# A Nanobody Against a Sulfur Carrier Protein: Reading an Interface Swap by Swap

The target is the sulfur carrier subunit of molybdopterin synthase from Hoyosella rhizosphaerae, a small protein that carries sulfur for molybdenum cofactor synthesis. The sequence may be one domain of it.

Target sequence: MRLVDDVTVTVRFFAAACRAAGAAEELVTVSEGTLLGELVDSLSVRSDELSRVLSRCQFLVDEEAVSNHDVVLRPGCTVDALPPFAGG

Starting nanobody: QVQLVESGGGLVQAGGSLRLSCAASGSVGLIIQSGWYRQAPGKQRELVATILLFGVTDYADSVKGRFTISRDNAKNTVYLQMNSLKPEDTAVYYCRHEIYKRHEVPPYWGQGTQVTVSS

A model of the two together, with the target as the first chain:
């Protein structure tokens, strides 16, 4: 078998990200091997507001902080989008 | 059950320095971001400085180059080094942490510490 399997991840949107996404949590299907940065890019296409908020977010993958968006998303993982203080 | 305690405020002459501390105690989980706010008499509370999980900092324009936020993760403590103080820096300074707990990121605030800068 040489096809890339789909992977389901849970995305949680906090504070301004929740308002911009219109939901606090959703299941997202991506291709096996998808990176965190690629997931964030795909979510950013939904609206200009969500794109702007996500560009300022810190992310947790399975409750661990990640500084590098080149992390491969594992099946069933949780991604938390945490915007900075609501300063502006 | 997280408590924040600010210290280091006081009276200082213009041009002087102070270092504020904000120690978090209790069942402190993962601190996602920390910051200092200030409120002068008759003014709205304003954000002064922030520090994110991986050490990225940001500052209000009015304090850039004079104030430095830093963190000691081992002590769950955030600091604000205030140099070249001006009378307009006079305010009550509040620390704030946003802490990840049980799939939520509630904010926690200190009680405030007074900083008074005399001319």
């Amino acid at each position: 078998m040489r096809l890339v399997d789909d992977v389901t991840v849970t995305v949680r949107f906090f504070a301004a990200a929740c308002r911009a996404a219109g939901a606090a949590e959703e299941l997202v299907t991506v291709s096996e091997g998808t990176l965190l940065g690629e997931l964030v890019d795909s979510l950013s296409v939904r609206s200009d507001e969500l794109s702007r908020v996500l560009s300022r977010c810190q992310f947790l993958v399975d409750e661990e902080a990640v500084s590098n968006h080149d992390v491969v998303l594992r099946p069933g993982c949780t991604v938390d989008a945490l915007p900075p203080f609501a300063g502006g | 059950q997280v408590q924040l305690v600010e210290s280091g405020g006081g009276l200082v002459q213009a041009g002087g320095s102070l270092r504020l501390s904000c120690a978090a105690s209790g069942s402190v989980g993962l601190i996602i971001q920390s910051g200092w706010y200030r409120q002068a008499p008759g003014k709205q509370r304003e954000l002064v400085a922030t520090i994110l999980l991986f050490g990225v900092t940001d500052y209000a324009d009015s304090v850039k180059g004079r104030f430095t936020i830093s963190r000691d993760n081992a002590k769950n403590t955030v600091y604000l080094q205030m140099n070249s103080l001006k009378p307009e820096d006079t305010a009550v300074y509040y620390c704030r942490h946003e802490i990840y707990k049980r799939h939520e990121v509630p904010p926690y605030w200190g009680q405030g510490t007074q900083v008074t800068v005399s001319s």

Both chains are numbered sequentially as shown, so the nanobody's numbers do not follow an antibody scheme. Every structure and every outcome here is computed by a prediction model; none has been measured in an assay.

## The site

The site on the target mixes two kinds of surface. R12, F14, Q58, L60, D80 and L82 lie in strands and offer both oily side chains and charges. Around them are loop residues: E63, the stretch A65, V66 and S67, and the tail segment that includes P83, P84 and F85.

In the starting model, all three of the nanobody's binding loops (CDRs) reach this surface. From CDR1, L30 and I32 lie against L60, with I32 also on L82, while Q33 reaches the tail. From CDR2, L52 sits on Q58 and F54 covers A65, V66 and S67. From CDR3, R96 and E98 both meet F85, Y100 sits among L60, E63 and D80, H103 lies by R12, and V105 rests on F14. Each variant below is compared with the current lead, the best design so far. Contacts can shift a little from model to model, even away from the swapped residue.

## E98->I

This variant swaps E98, in CDR3, for isoleucine, and it is predicted to bind more tightly than the starting design. The old glutamate and the new isoleucine both lie against the target's F85, so the location of the contact is unchanged while its character is not. An oily side chain probably suits this aromatic neighbor better than a charged one. The gain comes even though Q33 loses a hydrogen bond to the backbone of P83. I98 is carried forward in the new lead.

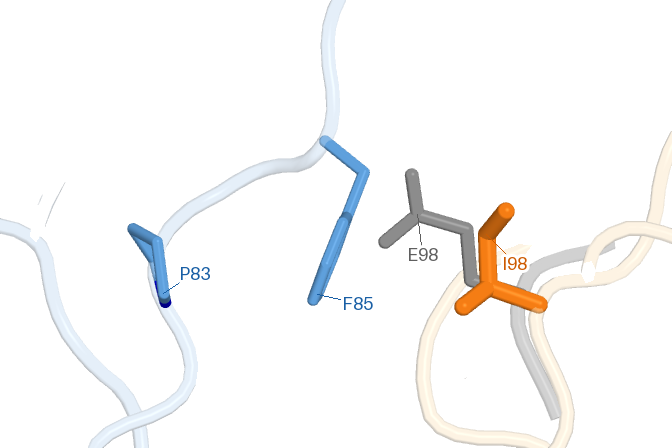
E98->I in close-up, with the old side chain in gray, the new one in orange and the target's P83 and F85 in blue. Only one of the repeated predictions is pictured each time, with dashes for its possible hydrogen bonds; the text goes by what most predictions agree on, which may be fewer bonds.

## H103->Q

Replacing H103 of CDR3 with glutamine is predicted to impair binding severely. In the current lead, H103 lies against the target's R12 and E63, and its backbone hydrogen-bonds to R12. The model cannot place the glutamine variant reliably, so there are no new contacts to interpret. Glutamine is polar and can hydrogen-bond, but it lacks histidine's aromatic ring, and that loss may matter beside R12. The lead keeps H103.

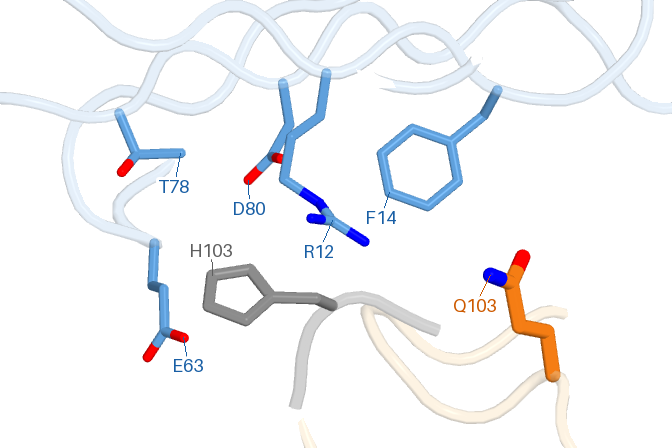
H103->Q, with the variant laid onto the earlier design's pose, near the target's R12, F14, E63, T78 and D80.

## L52->A

With L52 of CDR2 cut back to alanine, the variant scores below the current lead. L52 rests against the target's Q58 and P84. Alanine keeps only a faint touch on Q58 and loses P84 altogether. The simplest inference is size: the shorter side chain leaves a surface uncovered that leucine had filled. L52 stays.

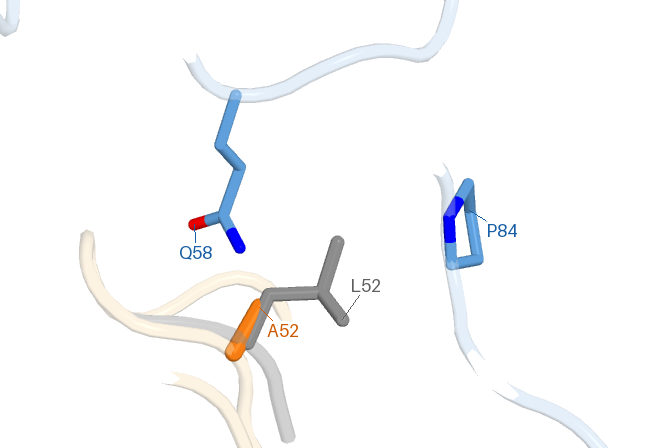
L52->A beside the target's Q58 and P84.

## L52->F

The same position now takes phenylalanine, and the variant scores level with the current lead. F52 covers the same two target residues as leucine, Q58 and P84. Elsewhere, the backbone of F54 loses a hydrogen bond to Q58. A larger oily side chain seems to be tolerated here without adding anything, which fits with alanine's problem being too little bulk. With no predicted advantage, the swap is not carried forward.

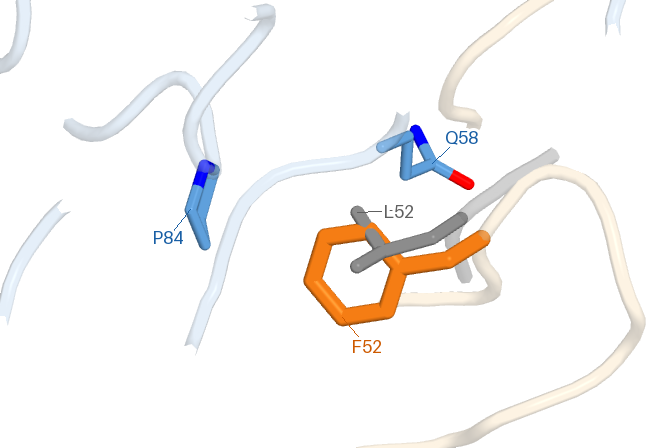
L52->F beside the target's Q58 and P84.

## R96->M

Swapping R96 of CDR3 for methionine is predicted to improve binding. The arginine side chain hydrogen-bonds to the backbone of the target's F85 and G87. Methionine gives up those bonds and lies against F85 itself, where the binder's P107 now joins it. Some contacts disappear, including those of I32 and V105 with F85, so the gain is not a matter of more contacts everywhere. An uncharged, oily side chain probably matches F85 better than arginine does. M96 joins I98 in the new lead.

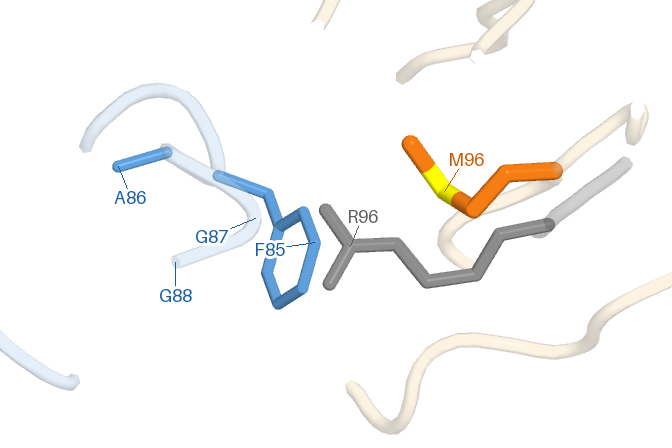
R96->M near the target's F85, A86, G87 and G88.

## F54->V

Valine in place of F54, in CDR2, leaves predicted binding essentially unchanged. The phenylalanine spreads over the target's A65, V66 and S67. Valine is smaller and keeps only S67 of the three, but it also meets Q58, and its backbone hydrogen-bonds there. The lost coverage and the new contacts may roughly cancel, with the side chain still oily. The lead retains F54.

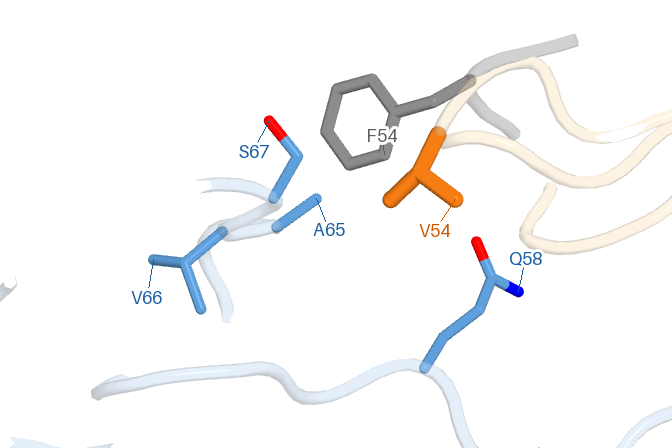
F54->V near the target's Q58, A65, V66 and S67.

## L30->T

The variant with threonine at position 30, in CDR1, is predicted to bind more weakly. L30 lies against the target's L60, an oily side chain meeting another. Threonine is shorter and more polar, and it holds no lasting contact with the target. V105 picks up a contact with L82, but this does not rescue the score. Losing the oily pairing with L60 is the likely reason, and L30 remains in the lead.

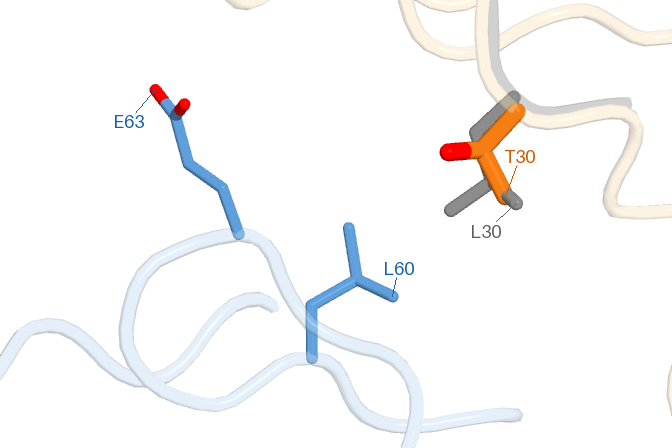
L30->T near the target's L60 and E63.

## V105->I

Isoleucine at position 105, in CDR3, is predicted to bind more tightly than the valine of the current lead. Both side chains rest on the target's F14, and isoleucine is one carbon larger, which may fill the space against that ring better. Changes also appear nearby: Y100 now reaches F14 and hydrogen-bonds to E63, while the backbone of R102 hydrogen-bonds to R12. The model does not show how much each of these contributes. The lead now carries I98, M96 and I105.

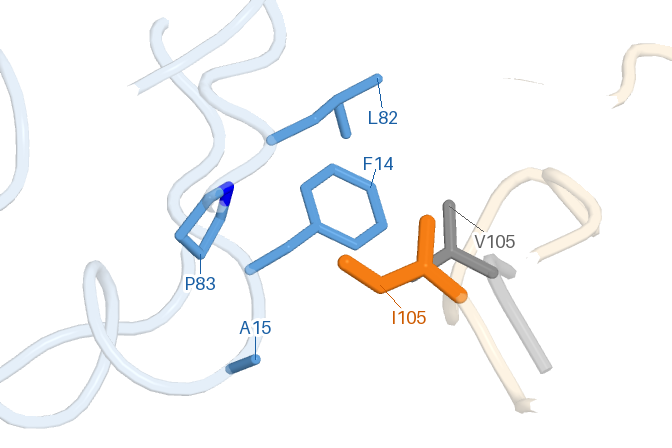
V105->I near the target's F14, A15, L82 and P83.

## H103->W

Position 103 is swapped again, this time to tryptophan, and the variant scores about the same as the current lead. H103 hydrogen-bonds to the target's R12; W103 gives up that bond and lies flat or edgewise against R12 instead, a distinction the contacts do not settle. The binder's R102 also ends up close to R12, placing two positive charges near each other. Since tryptophan holds its own where glutamine did not, an aromatic ring appears to be the useful feature here. H103 is kept.

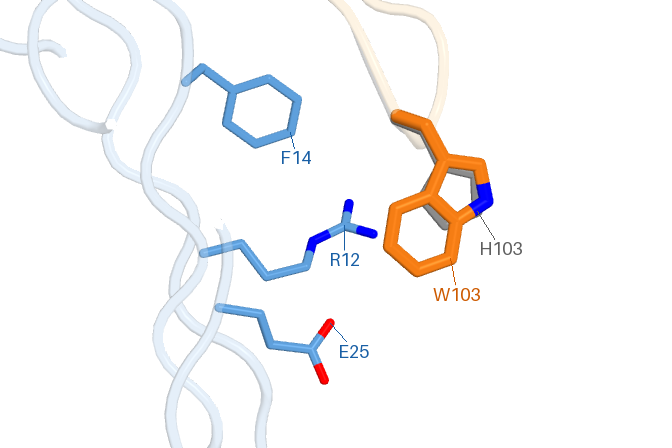
H103->W near the target's R12, F14 and E25.

## Y100->N

Asparagine in place of Y100, in CDR3, is predicted to weaken binding greatly. The tyrosine is the busiest residue in the interface: it hydrogen-bonds to the target's R12, E63 and D80 and also lies against F14, L60 and L82. Asparagine keeps only slight contact with L60 and E63. New contacts from Y37 and L52 to the tail do not make up the difference. Asparagine is polar but small and has no ring, so it probably cannot serve the oily and charged neighbors together. Y100 stays.

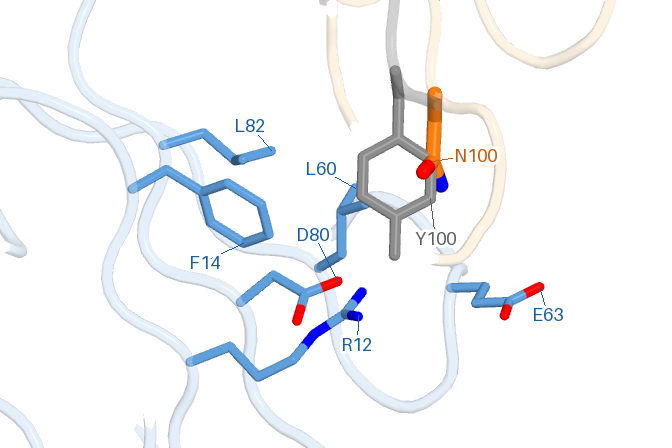
Y100->N near the target's R12, F14, L60, E63, D80 and L82.

## F54->T

Threonine at position 54 gives a variant that scores below the current lead. As with valine, the backbone hydrogen-bonds to the target's Q58 and the side chain touches Q58, but all contact with A65, V66 and S67 is gone. R102 also moves near R12, like charge facing like. Threonine is close to valine in size but more polar, so polarity is a plausible reason for the poorer result, although valine was compared with an earlier lead. F54 remains.

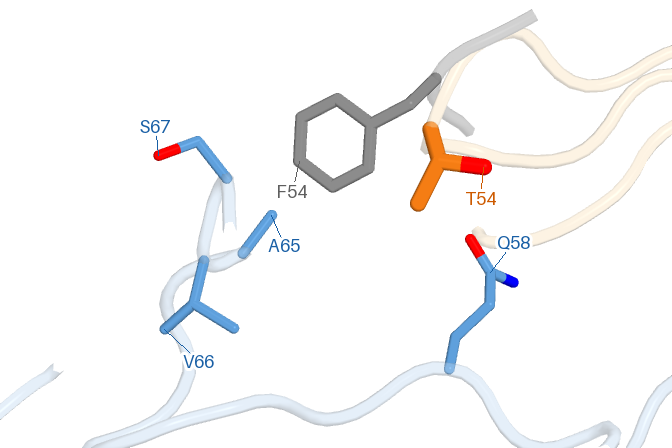
F54->T near the target's Q58, A65, V66 and S67.

## I32->H

Histidine replaces I32 in CDR1, and predicted binding falls sharply. I32 lies against the target's L82, and its backbone hydrogen-bonds to Q58. The histidine variant has no reliably modelled pose, so the contacts cannot show what replaces them. A polar ring is a poor substitute for an oily side chain beside a leucine, which may explain part of the drop. The lead keeps I32.

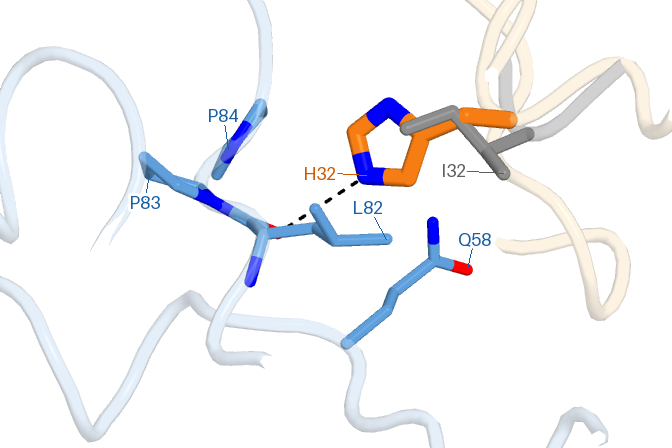
I32->H near the target's Q58, L82, P83 and P84.

## F54->S

Serine at position 54 is also predicted to impair binding. The backbone hydrogen bond to the target's Q58 forms, but the side chain no longer covers A65, V66 or S67. Serine is both small and polar, so it offers little to this patch. Backbone bonding to Q58 also appears with valine and threonine, so that bond alone does not secure a good score. F54 stays in the lead.

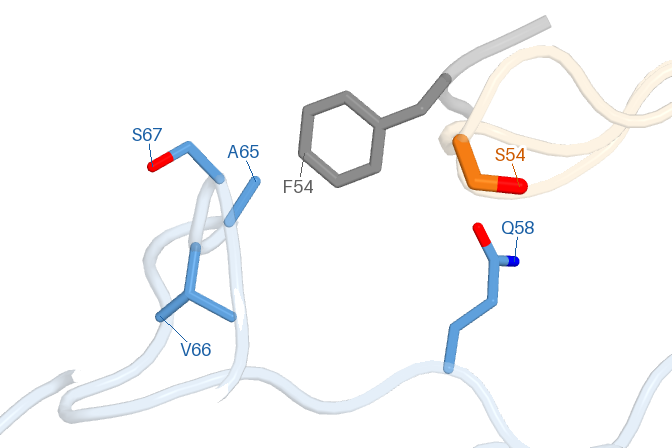
F54->S near the target's Q58, A65, V66 and S67.

## L52->W

Tryptophan at position 52 scores far below the current lead. The new side chain touches more of the target than leucine does, reaching P83 and P84 as well as Q58. Yet the backbone of I32 loses its hydrogen bond to Q58, and Q33 loses P84. The likely reading is that tryptophan is too bulky here and disturbs its neighbors, whereas phenylalanine was tolerated. L52 is retained.

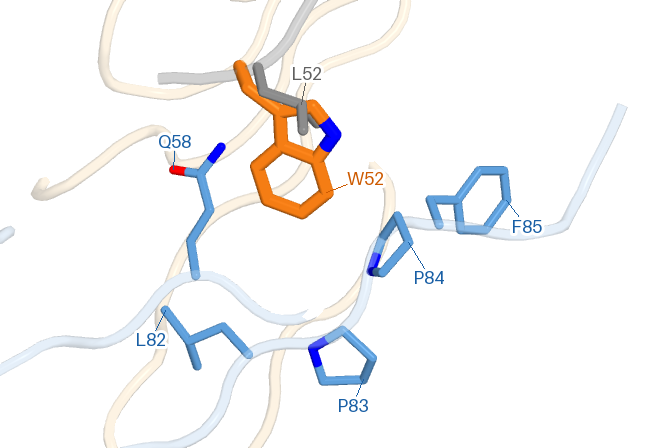
L52->W near the target's Q58, L82, P83, P84 and F85.

## M96->R

This variant returns position 96 to the arginine of the starting design, now alongside I98 and I105, and predicted binding drops by a large margin. M96 lies against the target's F85; R96 only grazes A86, G87 and G88. Y100 also loses F14 and L82, although I32 and I105 gain contact with F85. The result agrees with the earlier swap in the opposite direction: an oily side chain seems to suit F85 better than a charged one. M96 stays.

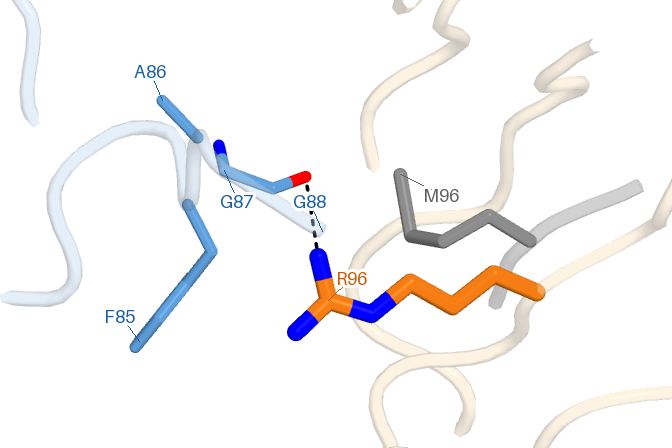
M96->R near the target's F85, A86, G87 and G88.

## Y100->H

Histidine at position 100 is predicted to bind more weakly than tyrosine, though the drop is smaller than with asparagine. The ring still lies against the target's F14, L60 and L82 and still hydrogen-bonds to D80, but the bonds to R12 and E63 are lost. R102 loses its salt bridge with E63 as well. Histidine keeps an aromatic ring but is smaller than tyrosine, which may be why it does only part of the work. Y100 remains.

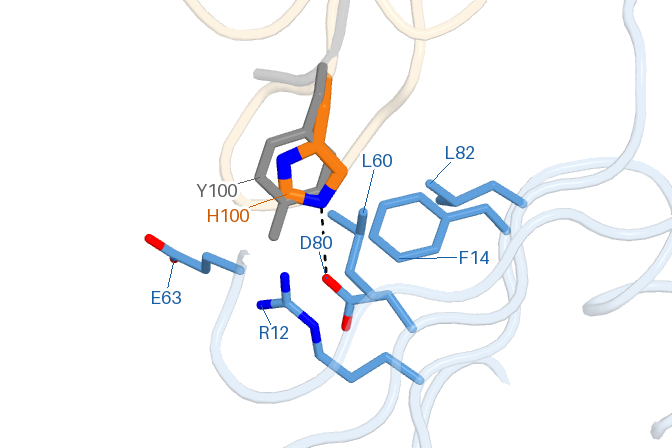
Y100->H near the target's R12, F14, L60, E63, D80 and L82.

## R102->K

Exchanging R102 of CDR3 for lysine makes no real difference to the predicted binding. Both residues form a salt bridge with the target's E63, and both hydrogen-bond to R12 through the backbone. The one recorded loss is Y100's hydrogen bond to E63. Keeping the positive charge opposite E63 probably accounts for the similar score. The lead keeps R102.

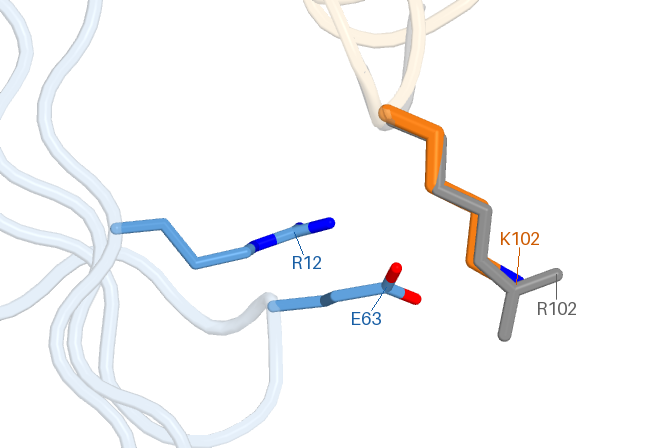
R102->K near the target's R12 and E63.

## E104->P

Proline at position 104, in CDR3, is predicted to impair binding severely. E104 itself makes only slight contact with the target's F14, so its own lost contact hardly explains the result. The larger changes are next door: I105 loses F14, and Y100 loses both F14 and its hydrogen bond to E63. Proline restricts the backbone, and it may shift the loop enough to misplace these neighbors. E104 stays in the lead.

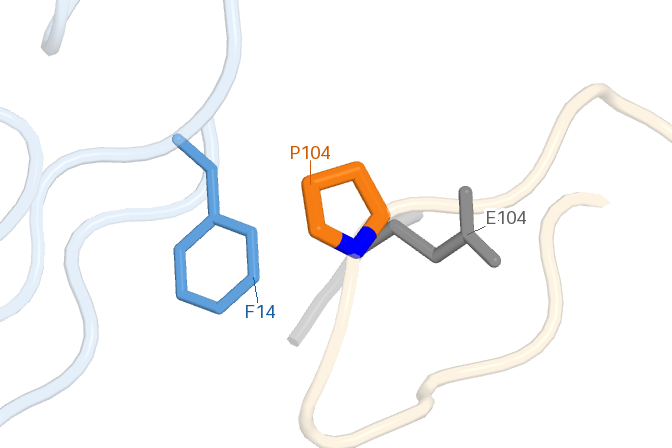
E104->P near the target's F14.

## The final design

The best design overall is the lead that carries E98->I, R96->M and V105->I. It is predicted to bind far more tightly than the starting nanobody, and its modelled interface is confident. Each of the three swaps scored above the lead it was made from, and all three lie in CDR3.

Final nanobody: QVQLVESGGGLVQAGGSLRLSCAASGSVGLIIQSGWYRQAPGKQRELVATILLFGVTDYADSVKGRFTISRDNAKNTVYLQMNSLKPEDTAVYYCMHIIYKRHEIPPYWGQGTQVTVSS

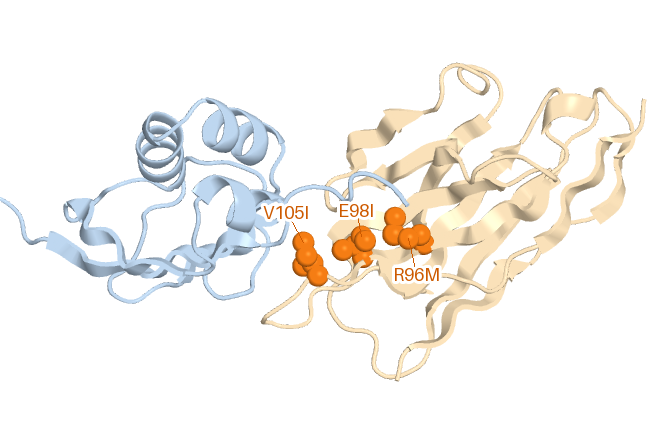
The whole final complex, with the target in pale blue, the nanobody in pale orange and the side chains that differ from the start as orange spheres.

## What this target wants from a binder

The predictions favor oily side chains against F85 on the target's tail. Methionine at position 96 and isoleucine at position 98 both do better than the charged residues they replace, and restoring arginine at 96 costs a great deal. Position 105, facing F14, favors isoleucine over valine.

At the center, position 100 favors tyrosine, which combines a ring for F14, L60 and L82 with hydrogen bonds to R12, E63 and D80. Histidine does part of this job and asparagine very little. Beside it, position 103 appears to need an aromatic residue near R12, as histidine and tryptophan score alike while glutamine fares badly. Position 102 accepts arginine or lysine, in keeping with a positive charge facing E63.

In CDR1, leucine at 30 and isoleucine at 32 are favored over the more polar residues tried, beside L60 and L82. In CDR2, position 52 favors a mid-sized oily side chain: leucine and phenylalanine do equally well, alanine is too small and tryptophan seems too large. Position 54 accepts phenylalanine or valine but not threonine or serine, which suggests keeping it oily near A65, V66 and S67.

The predictions advise against charge at F85, small polar residues in the oily patches, and proline at 104, where the loop's shape may matter more than the side chain's own contact. A larger side chain or a longer list of contacts is no guarantee either, as tryptophan at 52 shows. These are patterns in computed models, and whether any of these designs binds the real protein is unknown.